Engineer: The surface our antibody Fv covers is a mostly helical face of acyl carrier protein from Sphingomonadaceae, where acidic side chains surround a hydrophobic strip.

The target sequence is: MTPADRTRRILREHLGVDAEQLTDDAHLADDLGADSLDPVELALAVEDEFSITVTDDETAACTTVGDWIKLVEGRVG

The starting heavy and light chains are: VH: EVQLVESGGGVVQPGGSLRLSCAASGFTFSSYLMHWVRQAPGKGLEWVSVITYTGGRTYYADSVKGRFSISRDDSKNSLYLQMNSLRTEDTALYYCAKDIFTRRKRRGRERYVDDVWGQGTTVTVSS VL: QSVLTQPPSASGTPGQRVTISCSGSSSNIGIGGVNWYQQLPGTAPKLLIYSNNKRPSGVPDRFSGSKSGTSASLAISGLQSEDEADYYCAARVGIPRWVFGGGTKLTVL

The two are predicted to dock like this:
Amino acid sequence: MTPADRTRRILREHLGVDAEQLTDDAHLADDLGADSLDPVELALAVEDEFSITVTDDETAACTTVGDWIKLVEGRVG
Amino acid sequence: EVQLVESGGGVVQPGGSLRLSCAASGFTFSSYLMHWVRQAPGKGLEWVSVITYTGGRTYYADSVKGRFSISRDDSKNSLYLQMNSLRTEDTALYYCAKDIFTRRKRRGRERYVDDVWGQGTTVTVSS
Amino acid sequence: QSVLTQPPSASGTPGQRVTISCSGSSSNIGIGGVNWYQQLPGTAPKLLIYSNNKRPSGVPDRFSGSKSGTSASLAISGLQSEDEADYYCAARVGIPRWVFGGGTKLTVL
């Protein structure tokens, strides 16, 4: 699976949403129902999946599905 | 009922070793980060270590790095702390604690947040 | 190591509102949020506040938290004698790791 596909799987499984909802411009809070703990939990899942470190500022900047994919692709490329 | 029970504390000489255990029940143990936190007599809380819910990453306070090793066995719902090269400053009550961050799938908006700490197990390092 | 600074003590009389401060830095107070713990004498810590200002189920609404920049505050309204305890702020240094403040001993006069 591509890094993008693996990232979408993490988001889908954690947030409990359908795969078709995970468009790049989908907003985690407004469109996918993320709460205030979800960004941190997603960062932990991404760190585990890809063996990378995600900073607090990077976590805060990832508000859309596309933001997460771009972050991961920039680190595993 | 959600419960954490620590064991394995005792009295040891400086340079000695102990292995602490924490038995978990009443929650999906594998879904949570797990911590060790210690409290020296009359002192505040000091974070010691965390292990991720996959067991793939471990982190330690600088004061114990290289001497302590955290592990988990999800099949036994158990958390462990191997403590080597013990020093007098390691004397404390050691708590096992569940983090609030989880990998469980969540539907809907409402989240139930509950922390769990054990009652602690005492480690005394003295000559 | 990152430091969260709390006053070592605080006091109030029954019915008053008291606040306990927690001063940190950008290396600890951030997206991981600030938690507050109550430790009654001889007991394990209990979570009062998570994510800066949220209460777990069962915590009375007279306990409240706030964050401004790299500082956080716990407020206790309607102070009761059973609130006499040690209070710790906690934050994260890189999300999975915790750091605790030095604790504040609250005395109810």
């Amino acid at each position: 699976m591509t890094p993008a596909d693996r990232t979408r799987r993490i988001l889908r499984e954690h947030l409990g949403v359908d795969a078709e909802q995970l468009t790049d411009d989908a907003h985690l809070a407004d469109d996918l129902g993320a709460d205030s703990l979800d960004p941190v939990e997603l960062a932990l899942a991404v760190e585990d999946e890809f063996s990378i470190t995600v900073t607090d500022d990077e976590t805060a900047a990832c508000t859309t599905v596309g933001d997460w994919i771009k972050l991961v692709e920039g680190r595993v490329g | 009922e959600v419960q954490l029970v620590e064991s394995g504390g005792g009295v040891v000489q400086p340079g000695g070793s102990l292995r602490l255990s924490c038995a978990a029940s009443g929650f999906t143990f594998s879904s949570y980060l797990m911590h060790w936190v210690r409290q020296a007599p009359g002192k505040g809380l000091e974070w010691v270590s965390v292990i991720t819910y996959t067991g793939g990453r471990t982190y330690y306070a600088d004061s114990v790095k290289g001497r302590f090793s955290i592990s988990r066995d999800d099949s036994k719902n158990s958390l462990y702390l191997q403590m080597n090269s013990l020093r007098t400053e390691d004397t404390a009550l050691y708590y096992c604690a569940k983090d609030i961050f989880t990998r469980r799938k969540r539907r809907g908006r409402e989240r139930y947040v509950d922390d769990v700490w054990g009652q602690g197990t005492t480690v005394t390092v003295s000559s | 190591q990152s430091v969260l600074t709390q006053p070592p003590s605080a006091s109030g009389t029954p019915g008053q509102r008291v606040t306990i401060s927690c001063s940190g830095s950008s290396s600890n107070i951030g997206i991981g949020g600030v938690n507050w713990y109550q430790q009654l004498p001889g007991t394990a810590p209990k979570l009062l506040i998570y994510s800066n200002n949220k209460r777990p189920s069962g915590v009375p609404d007279r306990f409240s938290g706030s964050k401004s920049g790299t500082s956080a505050s716990l407020a206790i309204s309607g102070l009761q004698s059973e609130d006499e305890a040690d209070y710790y702020c906690a934050a994260r240094v890189g999300i999975p790791r915790w750091v605790f403040g030095g604790g504040t001993k609250l005395t109810v006069l």

Analyst: Every structure and binding effect here comes from computation, not measurement. Numbering runs sequentially along each chain, and residues called heavy or light belong to the binder.

Engineer: Is binding diminished in the heavy p.Arg104Thr + heavy p.Arg106Tyr + light p.Ile95Thr variant?

Analyst: Yes, it is predicted to be diminished, and no reliable pose emerges. In the starting design, heavy Arg106 in CDR-H3 forms salt bridges with target Asp35 and Asp38, light Ile95 in CDR-L3 rests on target Val40 and Leu44, and heavy Arg104 grazes target His14. Losing positive charge and hydrophobic surface could both matter.

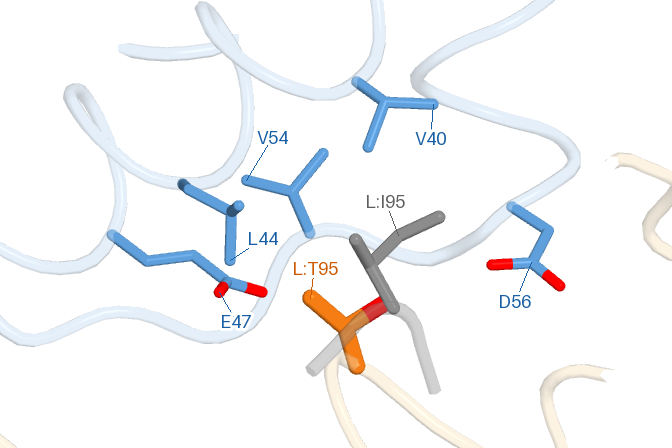
Light p.Ile95Thr overlaid on the earlier pose near target Val40 and Leu44, with the old side chain gray, the new one orange and target residues blue. Each close-up shows one of several predicted models, with close polar atoms joined by dashes; the description keeps to bonds found in a majority of the models.

Engineer: Up, down or flat: how does heavy p.Phe101Leu + heavy p.Arg106Gly + light p.Val93Asp + light p.Ile95Phe affect binding?

Analyst: Down, by prediction, with the pose uncertain. Heavy Phe101 spans target Leu37, Val40, Glu41 and Leu44, which a smaller leucine may cover less well. The heavy Arg106 charge disappears again and light Ile95 grows bulkier, so blame is hard to assign. Light Val93 has no stable contact to lose.

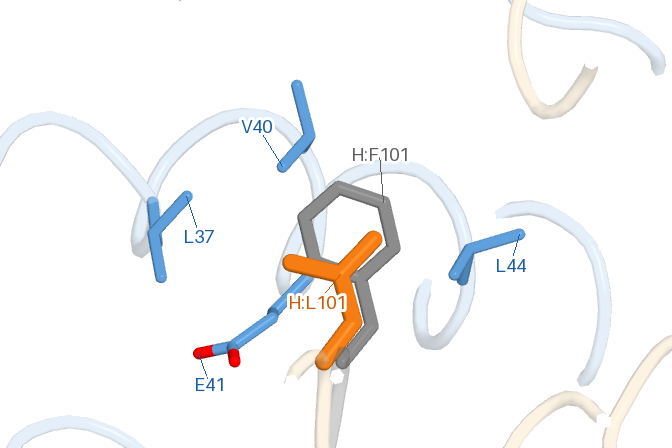
Heavy p.Phe101Leu beside target Leu37, Val40, Glu41 and Leu44.

Engineer: Would heavy p.Arg107Gly + light p.Val34Ile bind weaker than the running best, or stronger?

Analyst: Probably neither; the predictions are roughly equal. Heavy Arg107 lies against target Gly16 and glycine gives that up, while light position 34 makes no lasting contact either way. CDR-H2 gains hydrogen bonds to target Asp48, and light Ser51 loses one to target Ser36. This arginine looks dispensable, but the starting design remains the running best.

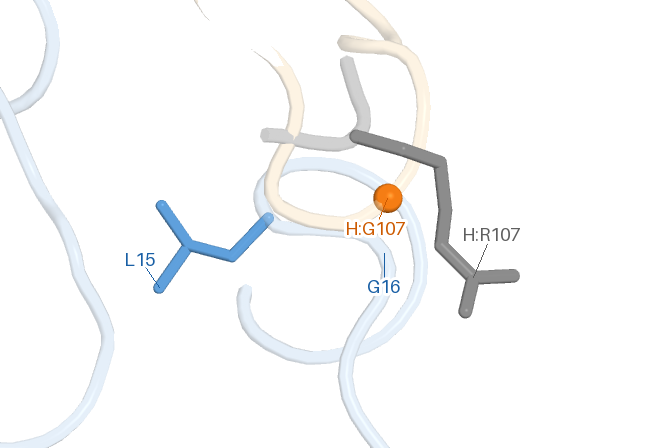
Heavy p.Arg107Gly near target Leu15 and Gly16.

Engineer: Is heavy p.Leu33Tyr + heavy p.Arg106Val + heavy p.Arg111Lys + light p.Ile31Asp an upgrade?

Analyst: No, a large predicted downgrade, without a trustworthy pose. Heavy Arg111 pairs with target Asp35, Asp38 and Glu41; lysine keeps the charge but lacks the broad guanidinium group that can bridge carboxylates. Valine removes the heavy Arg106 charge, light Asp31 brings an acid to a position touching target Asp56, and heavy Tyr33 adds bulk beside target Leu44. Any could contribute.

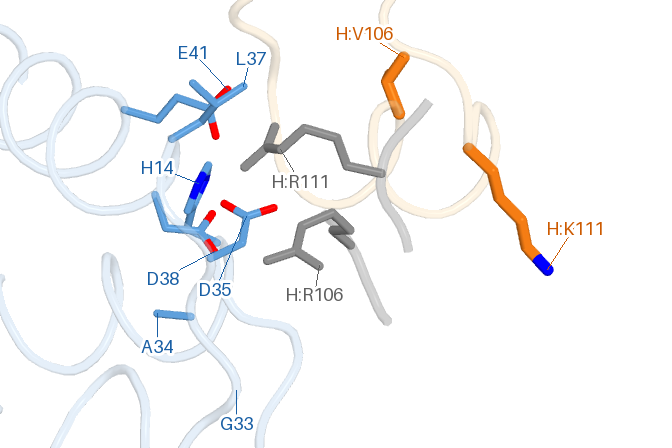
Heavy p.Arg111Lys + heavy p.Arg106Val overlaid on the earlier pose near target Asp35, Asp38 and Glu41.

Engineer: Assume heavy p.Thr102Ser + heavy p.Lys105Asp + light p.Lys54Asn are introduced. Is binding predicted to drop?

Analyst: Yes, predicted to drop, and the binder cannot be placed with confidence. Heavy Lys105 sits against target Glu13, so aspartate there may be repelled. Heavy Thr102 bonds to target Glu41 through its backbone, which serine could in principle also do. Light Lys54 only brushes target Ser36, though replacing it removes more positive charge.

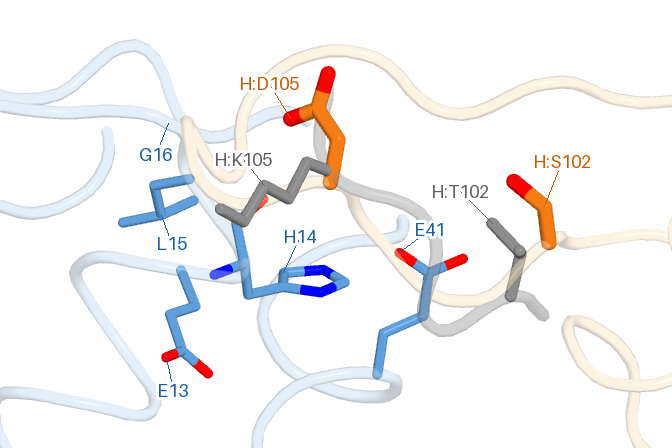
Heavy p.Lys105Asp + heavy p.Thr102Ser overlaid on the earlier pose near target Glu13, His14 and Glu41.

Engineer: How does heavy p.Arg57Ala + light p.Ile31Pro + light p.Pro96Ser change binding?

Analyst: It greatly boosts predicted binding, and all three changes enter the running best. The contacts don't readily explain why. Heavy Arg57 in CDR-H2 touches target Glu47 and bonds to the target Ile52 backbone, whereas alanine only skims target Glu47 and Asp48. Light Pro31 in CDR-L1 keeps target Asp56 but lets go of Thr59 and Ala60, and light Ser96 stays peripheral. Heavy Thr52 gains a hydrogen bond to target Asp48, but that also appears in the flat third step. Perhaps the loops settle better.

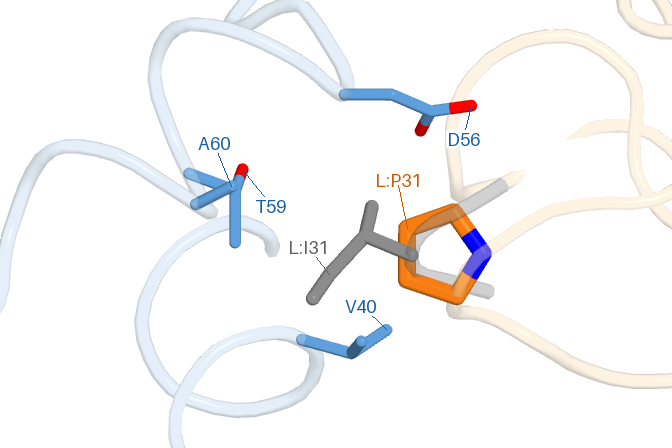
Light p.Ile31Pro near target Val40, Asp56, Thr59 and Ala60.

Engineer: Does heavy p.Phe101Gln + heavy p.Thr102Leu + heavy p.Arg111Pro + light p.Ile95Ala diminish binding?

Analyst: Yes, modelled binding is diminished, and the pose moves. Heavy Gln101 keeps none of phenylalanine's packing, heavy Leu102 loses the backbone bond to target Glu41, and heavy Pro111 forfeits arginine's salt bridges. Light Ala95 still touches target Ala43 and Leu44 but misses Val40 and Glu47. A new pairing of heavy Arg104 with target Asp35 apparently cannot compensate.

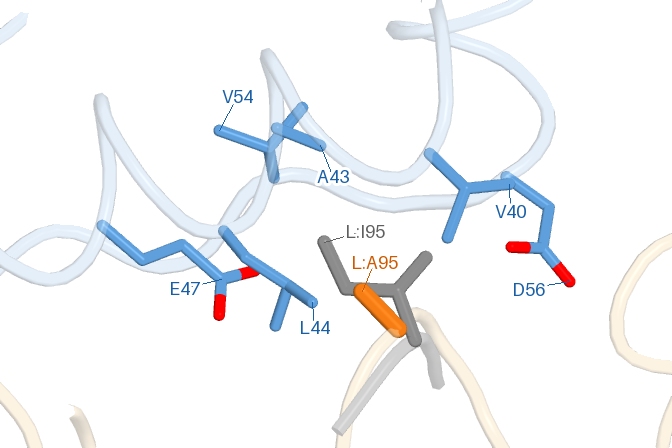
Light p.Ile95Ala beside target Val40, Ala43, Leu44 and Glu47.

Engineer: Up, down or flat for heavy p.Leu33Tyr + heavy p.Tyr53Asn?

Analyst: Sharply down in the prediction, with no dependable pose. Heavy Leu33 in CDR-H1 and heavy Tyr53 in CDR-H2 both lean on target Leu44; the tyrosine also covers target Ala45 and Asp48, bonding to the latter through its backbone. Asparagine offers much less packing surface, and a ring at heavy 33 may crowd the site.

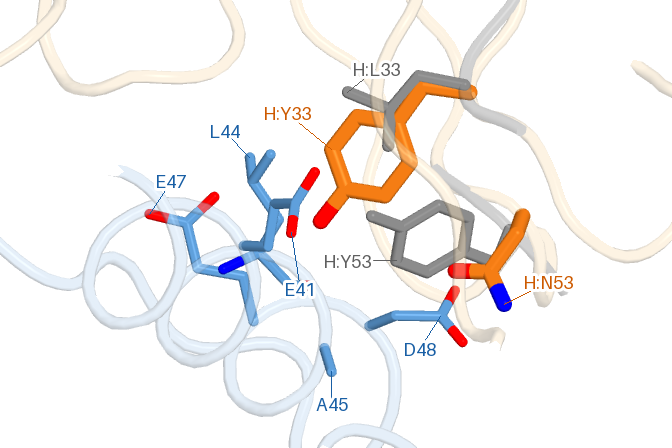
Heavy p.Tyr53Asn + heavy p.Leu33Tyr overlaid on the earlier pose near target Leu44, Ala45 and Asp48.

Engineer: Would heavy p.Thr54Gly + heavy p.Thr102Asn bind weaker than the running best, or stronger?

Analyst: Much weaker, most likely, and the modelled pose is unresolved. Heavy Thr54 holds target Asp48 with both backbone and side chain. Glycine removes the hydroxyl and may loosen the loop. Asparagine at heavy 102 might also disturb the backbone bond to target Glu41.

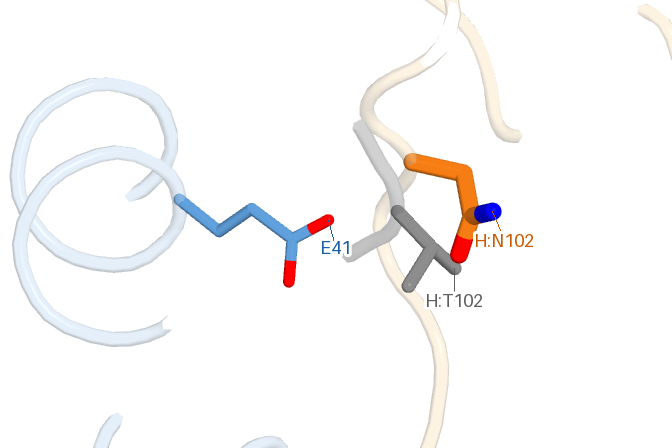
Heavy p.Thr102Asn beside target Glu41.

Engineer: Is heavy p.Gly56Val + heavy p.Arg104Gly + light p.Gly30Gln + light p.Ile95Leu an upgrade?

Analyst: No, a steep computed downgrade. Heavy Gly56 makes backbone hydrogen bonds to target Asp48 and Ser51; valine merely rests on Ser51, and heavy Tyr53 loses its own bond to target Asp48. The turn may need glycine's freedom. Heavy Gly104 drops arginine's contact with target Glu13, light Leu95 trades target Glu47 for Val54, and light Gln30 stays marginal.

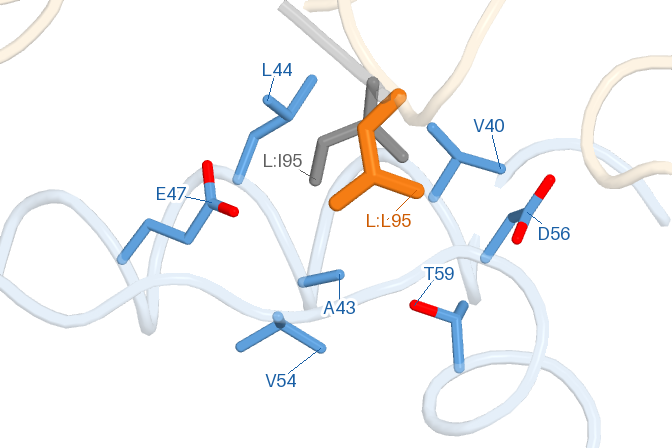
Light p.Ile95Leu beside target Val40, Ala43, Leu44, Glu47 and Val54.

Engineer: Suppose heavy p.Arg104Val + heavy p.Lys105Pro go in. Is binding predicted to drop?

Analyst: No, it's predicted to rise, and both join the running best. Heavy Val104 leaves target Glu13 and only grazes His14. Heavy Lys105 has a salt bridge to target Asp38 and a backbone bond to target His14; proline gives up both and settles against target Glu13. Heavy Arg106 takes over the backbone bond to target His14, and light Ser96 bonds to target Glu47. Proline may steady CDR-H3 enough to outweigh the lost charge.

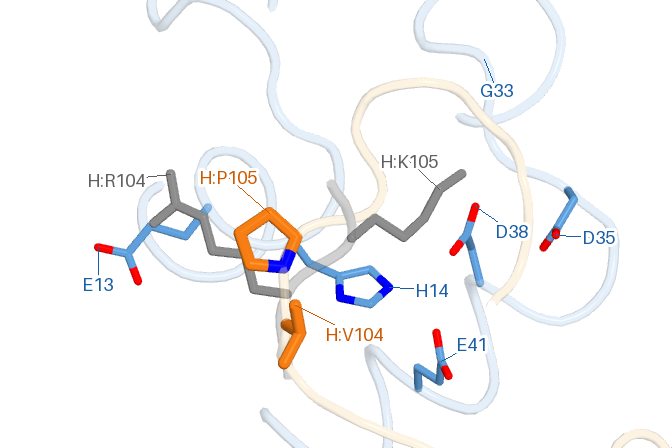
Heavy p.Lys105Pro + heavy p.Arg104Val near target Glu13, His14 and Asp38.

Engineer: Briefly, what does heavy p.Leu33Ile + heavy p.Ile100Trp + light p.Gly32Glu + light p.Arg97Lys do to binding?

Analyst: It boosts predicted binding, so all four are carried forward. Heavy Ile100 by now hardly reaches target Glu41, whereas tryptophan lies against target Leu37, which heavy Phe101 and light Ser51 release. Light Glu32 packs against target Val40, which glycine only skims, though its charge sits near target Asp56. Heavy Ile33 keeps target Leu44, and light 97 stays off the interface. Better hydrophobic coverage is a plausible reason, but no change is isolated.

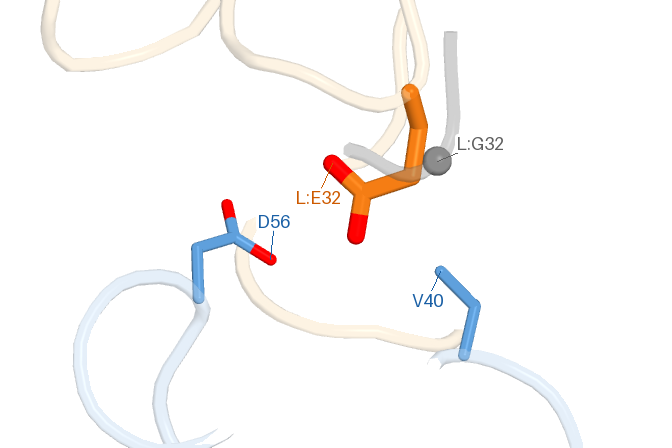
Light p.Gly32Glu near target Val40 and Asp56.

Engineer: Is binding diminished in the heavy p.Gly55Gln + heavy p.Phe101His variant?

Analyst: Yes, greatly diminished in the model. Heavy Gln55 loses glycine's backbone bond to target Asp48, and heavy Thr52 and Tyr53 lose their bonds to it too. Heavy His101 gains a hydrogen bond to target Glu41 and touches Leu37, but leaves Leu44. A disturbed CDR-H2 and a more polar ring on the hydrophobic strip could both be costly.

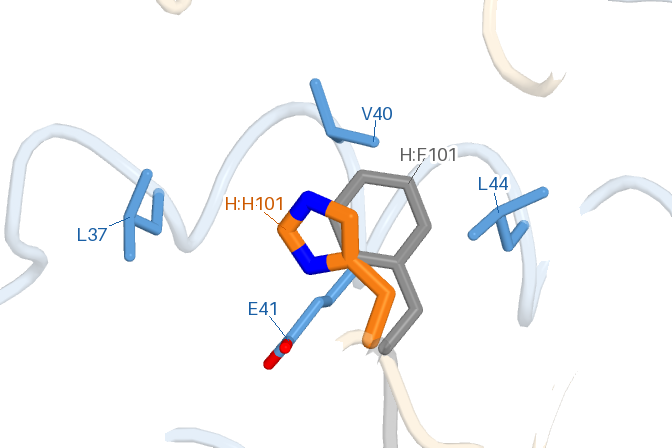
Heavy p.Phe101His beside target Leu37, Val40, Glu41 and Leu44.

Engineer: Up, down or flat with heavy p.Thr54Gly + heavy p.Trp100Glu + heavy p.Val104Arg?

Analyst: Far down, as computed, and no convincing pose forms. The heavy Thr54 hydroxyl that bonds to target Asp48 is gone again. Glutamate replaces the heavy Trp100 ring on target Leu37, putting an acid near target Glu41. Restoring arginine at heavy 104, where valine scarcely meets target His14, offers no rescue.

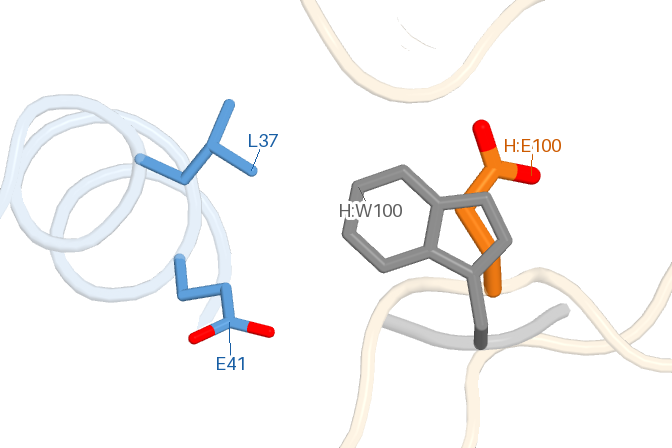
Heavy p.Trp100Glu overlaid on the earlier pose near target Leu37 and Glu41.

Engineer: Would heavy p.Thr54Arg + light p.Glu32Arg bind weaker than the running best, or stronger?

Analyst: Weaker, the prediction says, although both arginines form salt bridges. Light Arg32 keeps target Val40 and turns a like-charge approach to target Asp56 into a pairing. Heavy Arg54 pairs with target Asp48, but threonine's close fit goes, along with the heavy Thr52 and Tyr53 bonds to that aspartate. The network seems worth more than added charge; light Arg32 alone remains untested.

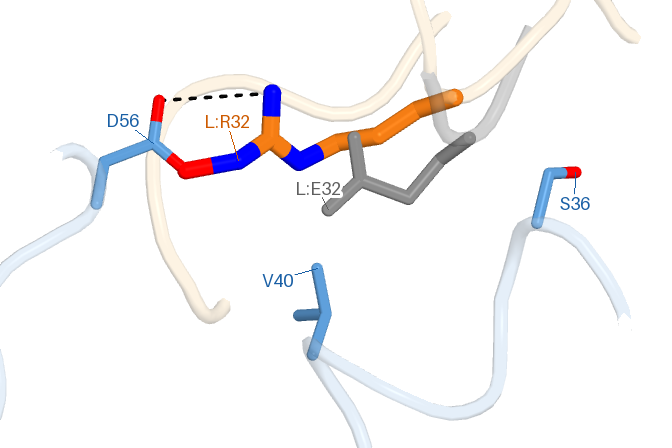
Light p.Glu32Arg near target Ser36, Val40 and Asp56, with the old binder overlaid on the new pose.

Engineer: Is heavy p.Tyr53Ser + heavy p.Arg106His + light p.Gly94Asp an upgrade?

Analyst: No, a major predicted downgrade, with the placement in doubt. Serine cannot match the heavy Tyr53 ring over target Leu44 and Ala45. Histidine, shorter and mostly neutral, is unlikely to replace the heavy Arg106 salt bridges to target Asp35 and Asp38. Light Asp94 adds an acid where glycine brushes target Asp56.

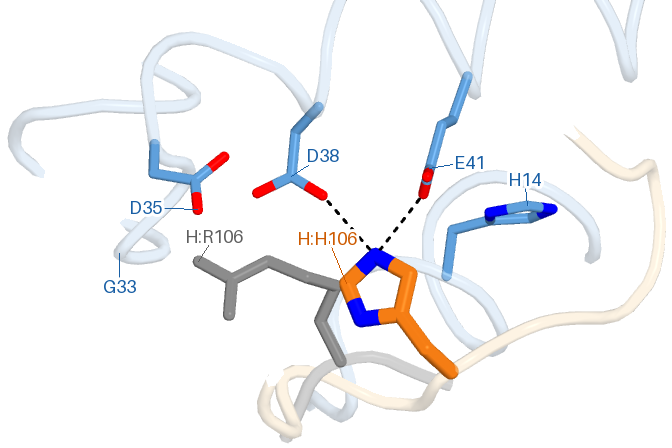
Heavy p.Arg106His near target His14, Asp35 and Asp38.

Engineer: Assume heavy p.Gly56Ile + heavy p.Thr102Asp + light p.Ser96Gly are introduced. Is binding predicted to drop?

Analyst: Yes, predicted to drop steeply. Like valine, isoleucine at heavy 56 touches target Ser51 but loses glycine's backbone bonds, again suggesting a turn intolerant of branching. Heavy Gly55 also releases target Asp48. Heavy Asp102 loses the backbone bond to target Glu41, possibly through repulsion, while light Gly96 sheds only a faint contact with target Glu47.

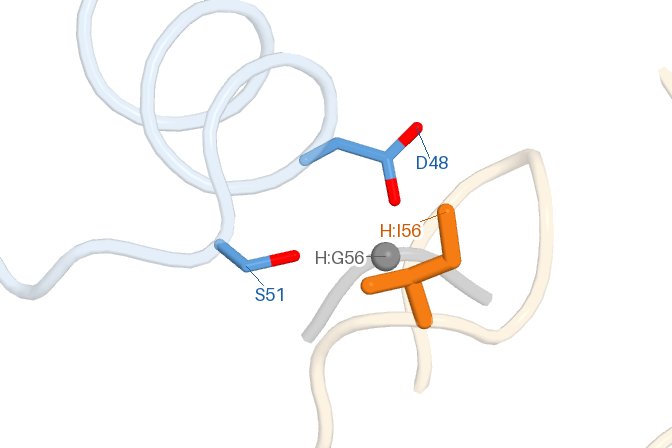
Heavy p.Gly56Ile beside target Asp48 and Ser51.

Engineer: How does heavy p.Thr52Ser + heavy p.Tyr53Asp + light p.Ile95Phe change binding?

Analyst: It badly erodes predicted binding and leaves the pose unsettled. Aspartate replaces the heavy Tyr53 ring with a negative charge beside target Asp48. Heavy Ser52 keeps a hydroxyl for that aspartate but lacks threonine's methyl group. Phenylalanine may be too bulky where light Ile95 fits against target Ala43, Leu44 and Glu47.

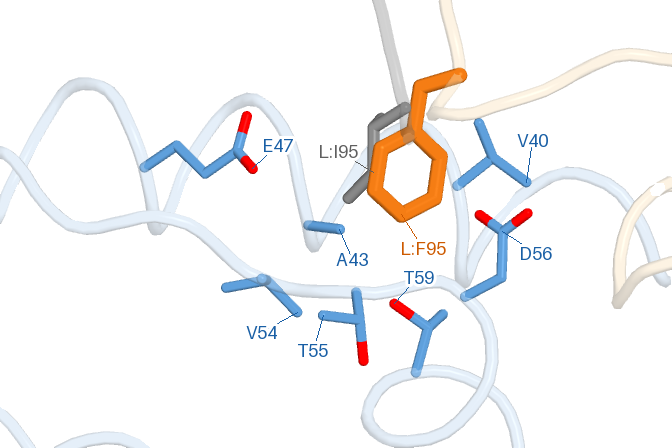
Light p.Ile95Phe near target Val40, Ala43, Glu47 and Val54.

Engineer: Which design comes out best overall?

Analyst: The one combining the sixth, eleventh and twelfth steps. It is predicted to bind far better than the start, with a confidently modelled interface.

Its sequences are: VH: EVQLVESGGGVVQPGGSLRLSCAASGFTFSSYIMHWVRQAPGKGLEWVSVITYTGGATYYADSVKGRFSISRDDSKNSLYLQMNSLRTEDTALYYCAKDWFTRVPRRGRERYVDDVWGQGTTVTVSS VL: QSVLTQPPSASGTPGQRVTISCSGSSSNIGPEGVNWYQQLPGTAPKLLIYSNNKRPSGVPDRFSGSKSGTSASLAISGLQSEDEADYYCAARVGISKWVFGGGTKLTVL

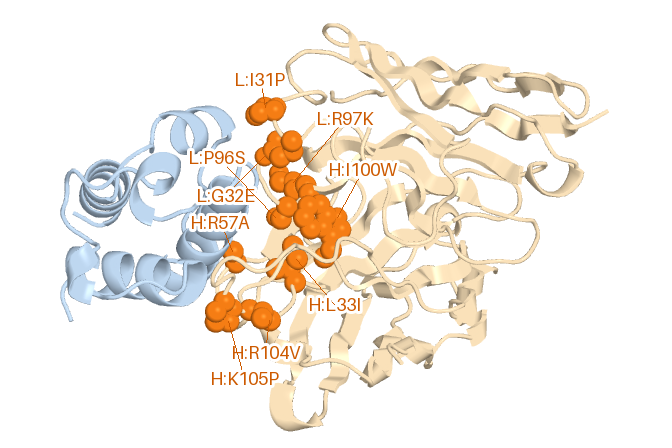
The whole final complex, with the target pale blue, the binder pale orange and side chains that differ from the start as orange spheres.

Engineer: What does this target want from a binder?

Analyst: Changes come in groups, so individual preferences are inferences. The predictions favor hydrophobic cover over target Leu37, Val40 and Leu44: aromatic rings at heavy Tyr53, Trp100 and Phe101, and compact aliphatic side chains at heavy Ile33 and light Ile95. They favor heavy Arg106 and Arg111 against target Asp35, Asp38 and Glu41, with heavy Thr102 supplying a backbone bond to Glu41. Around target Asp48, they favor an intact CDR-H2 turn, with threonines at heavy 52 and 54 and glycines at 55 and 56.

Positive charge is not needed everywhere, since predicted binding improves in steps that remove it at heavy 57, 104 and 105 and add prolines at heavy 105 and light 31. The predictions argue against small or more polar replacements for the rings, larger side chains in the CDR-H2 turn, acids at heavy 53, 100, 102 or 105, and new salt bridges gained at the expense of the hydrogen bonds around target Asp48.